The target is small ribosomal subunit protein bS20 from Magnetococcus marinus.

Target sequence: MANHKSALKRIRQSAKRTVANRIDKARMRTFAKKVLAAVEAGDVELAQQTLRDATSVISRTAQRGVIHTNQASRRIARLNSHVKKLAVAAAS

Starting minibinder: SDEDEPDDENMTPLDFRAEALEIVELARQLIDLSEAAAPYAADPAERYRLVAEMRALLAESERSLAGNPEAFLDGLTQAIDLLEQIMQLVPND

All structures and binding outcomes here are computed predictions, not measurements.

## Variant 1

The binder gets D7->S + E19->K + L30->E. Beforehand, D7 grazes target R78, E19 forms a salt bridge with target R22, and L30 rests against target A15 and K16. Predicted binding is about the same, so the starting design remains the baseline.

The binder sits differently, with K19 against target T18 and E30 touching target L8 and hydrogen-bonding to H4. These contacts may compensate for the ones given up.

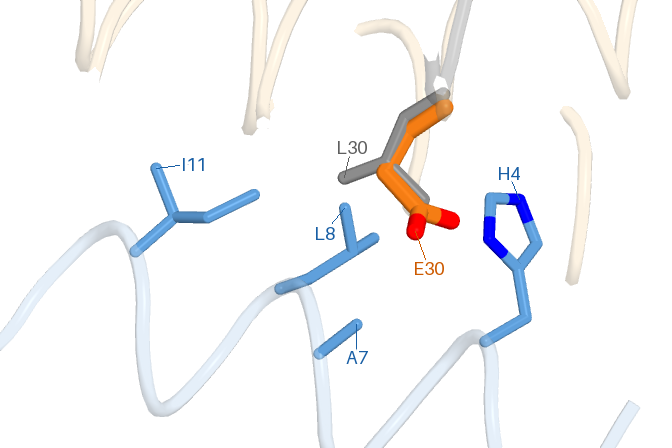
L30->E near target H4, L8 and I11, with the old binder laid onto the new pose (old side chain gray, new one orange, target residues blue). Dashes in these pictures mark polar contacts in a single prediction; the text counts only contacts that most of the models share.

## Variant 2

Next is D2->E + M87->L. Binder D2, in the N-terminal loop, pairs with target R74, while M87 in helix 3 lies across target R12, Q13 and K16. The modelled interface holds level, and neither mutation is kept.

E2 has no stable partner, and the shorter L87 reaches only target R12 and Q13. The missing contacts appear dispensable here.

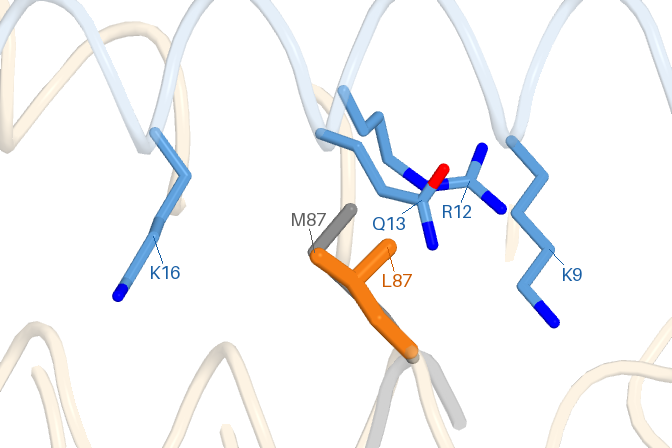
M87->L beside target K9, R12, Q13 and K16.

## Variant 3

D2->N + D74->S neutralizes binder acids that form salt bridges with target R74 and R27, respectively. This variant comes out far behind in the prediction and is dropped.

No reliable pose emerges. Since variant 2 loses the target R74 bridge without apparent cost, I suspect the loss of helix 3's pairing with R27, though that mutation is not tested alone.

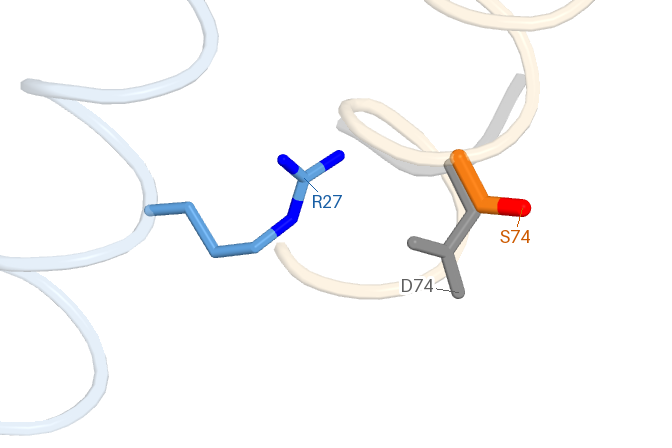
D74->S next to target R27.

## Variant 4

I23->Y + L83->Y puts aromatic rings on helices 1 and 3. Binder I23 nestles against R22 and I23 of the target, and binder L83 just brushes target K16. The modelled interface deteriorates sharply, so the baseline stands.

The binder cannot be placed with confidence. Tyrosine may be too bulky where isoleucine fits against the target helix, but either mutation could be responsible.

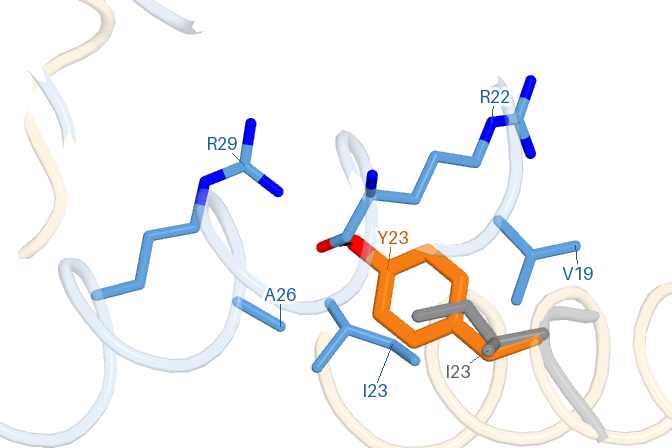
Binder I23->Y among target V19, R22, I23 and A26.

## Variant 5

E5->D + L30->A shortens both side chains. Binder E5 touches target Q71 and pairs with R74, and binder L30 covers target A15 and K16. The pair is predicted to diminish binding greatly and is discarded.

There is no trustworthy pose to inspect. Alanine would give up most of leucine's nonpolar surface, and aspartate might fall short of the arginine.

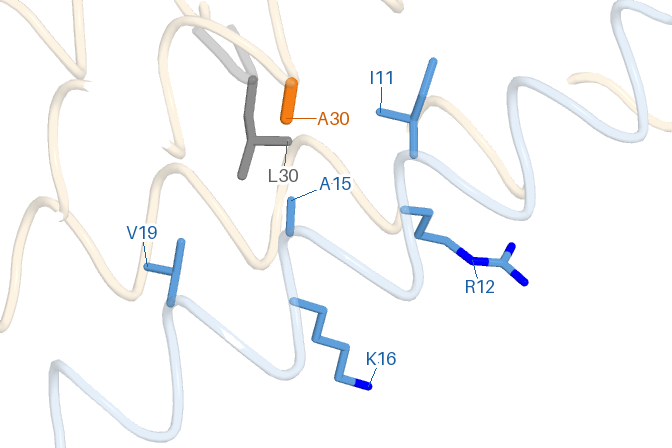
L30->A facing target A15, K16 and V19.

## Variant 6

In D2->E + T77->E + V90->T, binder D2 starts out paired with target R74, T77 in helix 3 hydrogen-bonds to target R27, and V90 has no lasting contact. The variant comes out ahead in the prediction and becomes the baseline.

E77 forms salt bridges with target R27 and R64, apparently outweighing repulsion from nearby target D24. Neither E2 nor T90 holds a steady contact, so E77 is the likeliest contributor, although it is not isolated.

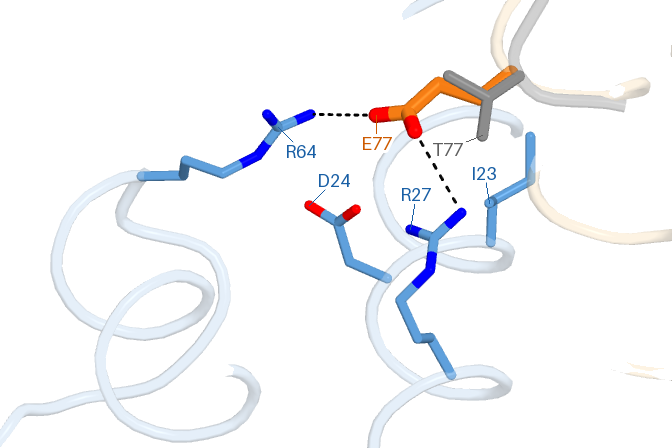
T77->E with target D24, R27 and R64.

## Variant 7

E3->T + E19->W replaces a binder loop residue with no regular partner and the helix 1 glutamate paired with target R22. The prediction puts it far behind the baseline, and it is set aside.

No convincing pose is found. Trading a complementary charge for a large, rigid indole could be costly, though variant 1 suggests that the salt bridge itself is not essential.

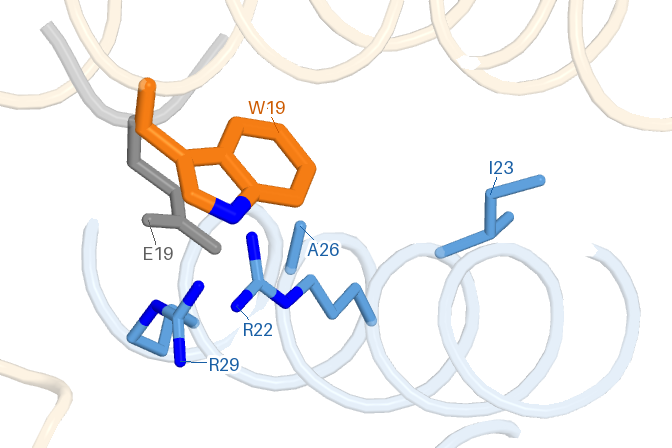
E19->W near target R22, A26 and R29.

## Variant 8

Now comes S34->E + M87->I. Binder S34 in helix 1 makes no consistent contact, while M87 leans on target R12, Q13 and K16. The modelled interface improves, and both mutations carry forward.

E34 forms a salt bridge with target R12, and I87 lies against target K9, R12 and Q13. The added charge pair, the shifted packing or both presumably outweigh the costs: binder R47 now sits near the like-charged target R12, binder L26 leaves target V19, and binder E84 loses its bridge to target K16.

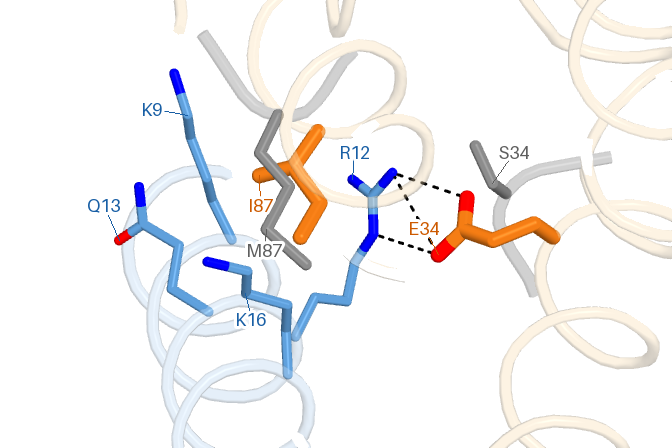
S34->E + M87->I around target K9, R12, Q13 and K16.

## Variant 9

D7->L + P69->V alters binder residues that only skim target R29 and T30, respectively. Predicted binding is essentially unchanged, and the baseline stays.

V69 settles against target T30, binder E22 gains packing with target R22, and L7 merely grazes target R75. These small additions seem to offer no net benefit.

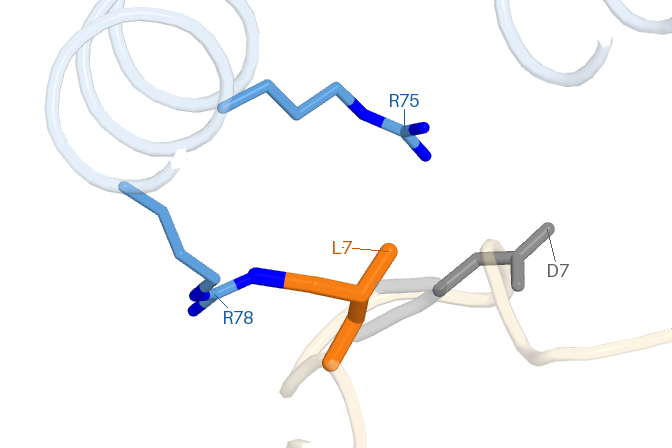
D7->L near target R75 and R78, with the old binder laid onto the new pose.

## Variant 10

E19->Y + D93->E changes a binder partner of target R22 and the C-terminal residue, which lightly touches target K5, S6 and K9. The variant draws level in the prediction and is not adopted.

Y19 lies against target R22 and A26 and hydrogen-bonds to the R22 backbone, while E93 stays peripheral. The binder's N-terminal loop gains contacts, but its E77 loses target R64 and its L73 loses a backbone hydrogen bond to target R27. Gains and losses plausibly cancel.

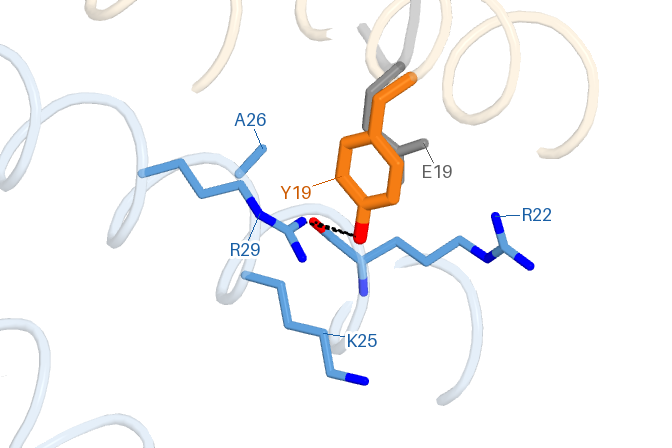
E19->Y beside target R22, K25, A26 and R29.

## Variant 11

D4->R + E19->D + E34->K reverses two charges and shortens an acid. Binder D4 is in glancing contact with target Q71 and R74, while E19 and E34 pair with target R22 and R12, respectively. The modelled interface deteriorates severely, and nothing is kept.

The pose is too uncertain to read. Adding positive charge opposite such an arginine-rich surface is a plausible cause, though the shorter reach of D19 may contribute.

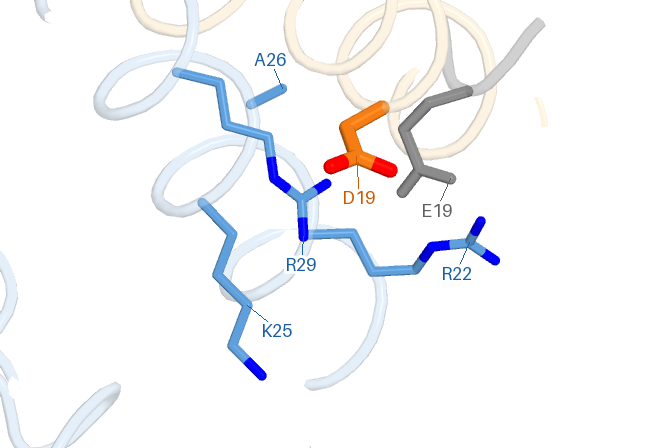
E19->D near target R22 and R29, with the variant laid onto the earlier design's pose.

## Variant 12

D7->W + D8->Y + T90->Y adds aromatics to the binder's terminal loops. In the baseline, D7 brushes target R29, D8 has no steady partner, and T90 hydrogen-bonds to target R12. The combination is predicted to diminish binding substantially and is dropped.

Yet W7 contacts target M28, R29, A32 and R75, and Y8 contacts target A32, L36, R78 and L79. Y90 makes a backbone hydrogen bond with target R12, while binder I87 loses target K9. The contacts do not explain so large a setback.

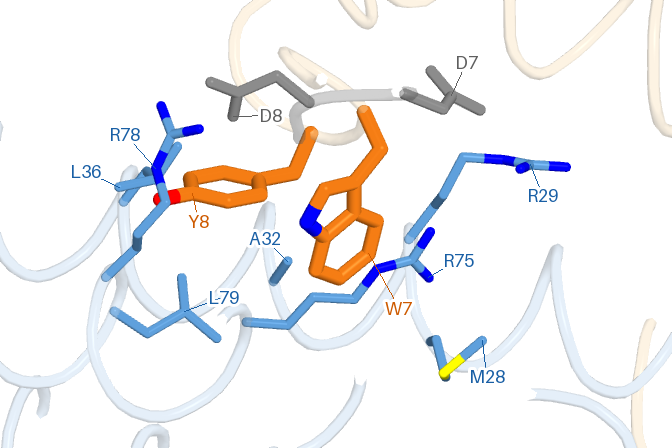
D7->W + D8->Y against target R29, A32, L36, R75 and R78.

## Variant 13

With L21->E + I87->K, two hydrophobic binder residues become charged. L21 in helix 1 has no stable target contact, and I87 rests on target K9, R12 and Q13. This is predicted to boost binding and becomes the baseline.

The reason is unclear: E21 has no steady partner either, and K87 sits near the like-charged target K16. Any benefit may be indirect, since binder D8 gains packing with target R29, and binder E9 with target L36 and R78, although some contacts with target I23 and R27 go.

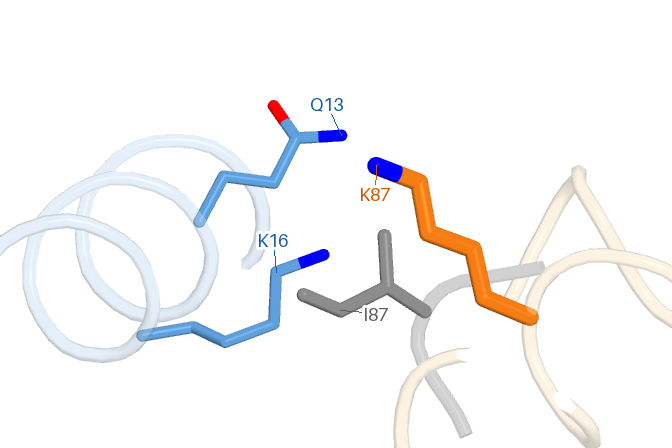
I87->K near target Q13 and K16, with the old binder laid onto the new pose.

## Variant 14

L33->E + L50->K + L83->A removes a leucine from each binder helix. L33 touches target I11, L83 touches target K16, and L50 has no persistent target contact. The variant comes out far behind in the prediction, leaving the baseline in place.

E33 lies against target R12 without a salt bridge, and A83 loses contact. Binder A37 also leaves target L8 and R12, and binder E19 loses a bridge to target R29. Reduced nonpolar packing is a likely factor, and K50 might also unsettle the binder's fold.

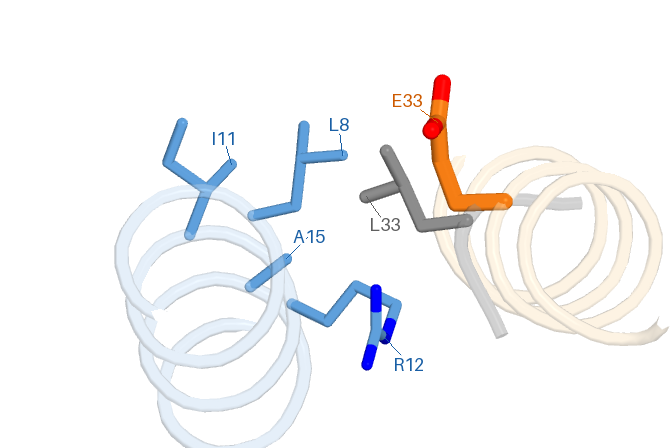
L33->E among target L8, I11, R12 and A15.

## Variant 15

E70->P + L83->M + K87->I is confined to helix 3. Binder E70 touches target F31 and pairs with K34, while binder L83 and K87 both lie by target K16. The modelled interface deteriorates, so these mutations are left out.

P70 contacts target T30 and F31 but cannot form the salt bridge. M83 keeps target K16, and I87 regains target K9, R12 and Q13, while binder E9, L33 and A37 lose packing. The missing charge pair could matter, but its effect cannot be separated from the reversion at 87 or the change at 83.

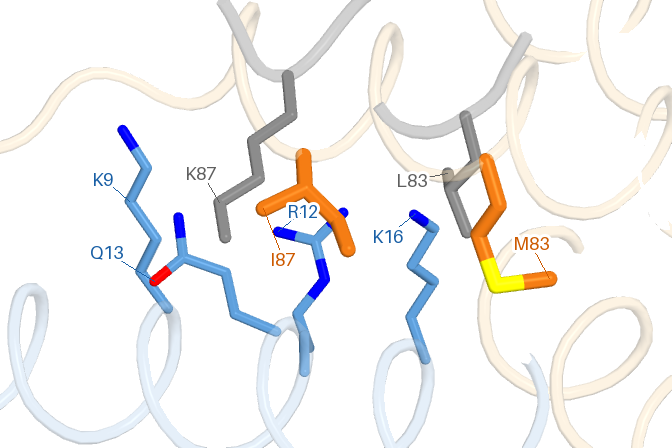
L83->M + K87->I near target K9, R12, Q13 and K16, with the old binder laid onto the new pose.

## Variant 16

In F16->I + A42->P + E77->T, binder F16 initially skims target A26 and T30, A42 has no steady contact, and E77 bridges target R27 and R64. The variant comes out behind in the prediction and is not kept.

I16 meets target K33, and P42 still has no partner. T77 offers only a hydrogen bond to target R27, and binder L73 and D93 lose contacts with target I23 and R12, respectively. Together with variant 6, this suggests that an acid suits position 77, though both variants include other mutations.

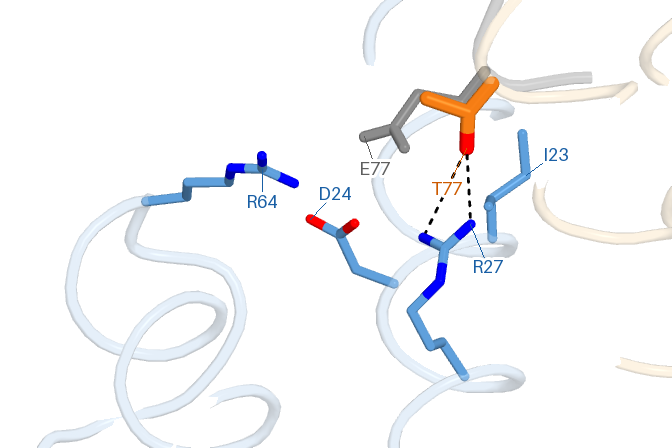
E77->T with target D24, R27 and R64.

## What the predictions favor

The best design is variant 13, which comes out far ahead of the start in the prediction and carries D2->E + L21->E + S34->E + T77->E + M87->K + V90->T.

Final sequence: SEEDEPDDENMTPLDFRAEAEEIVELARQLIDLEEAAAPYAADPAERYRLVAEMRALLAESERSLAGNPEAFLDGLEQAIDLLEQIKQLTPND

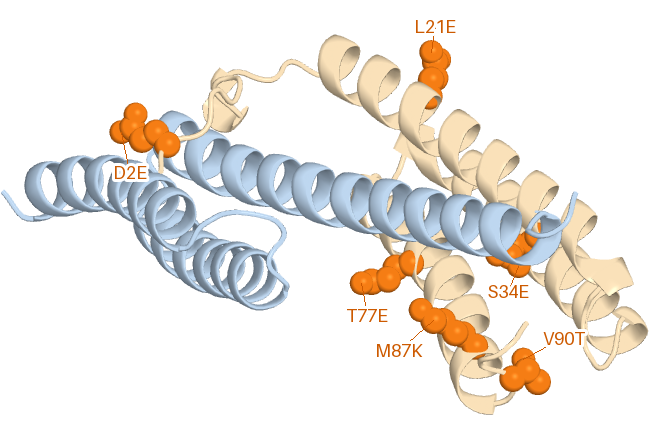
The whole final complex, with the target pale blue, the binder pale orange and side chains that differ from the start as orange spheres.

Against this basic, helical target, the predictions favor acids within reach of its arginines and lysines. On binder helix 3, D74 and E77 meet target R27, E77 also reaches target R64, and E70 and E84 pair with target K34 and K16. On helix 1, E19, E22 and E34 end up paired with target R29, R22 and R12, respectively. The binder's loop acids E2, D8 and E9 engage target R74, R75 and R78. Not every acid appears essential, since variants with lysine or tyrosine at 19 hold level.

Between these charges, the favored design keeps leucine or isoleucine at binder positions 23, 26, 30, 33, 73, 76, 80 and 83, lining the target helix from I11 to R27. Such side chains suit both its nonpolar residues and the hydrocarbon stems of its basic ones. Binder position 87 is more permissive, accepting either aliphatic residues or lysine.

Because the mutations come in groups, the cautions are tentative. The predictions disfavor variants that remove the binder's acids at 70, 74 or 77, reverse the charges at 4 and 34, or trim interface leucines to alanine. They also disfavor those with tyrosines at 23 and 83, tryptophan at 19 or several aromatics in the terminal loops, even where the rings find plenty to touch.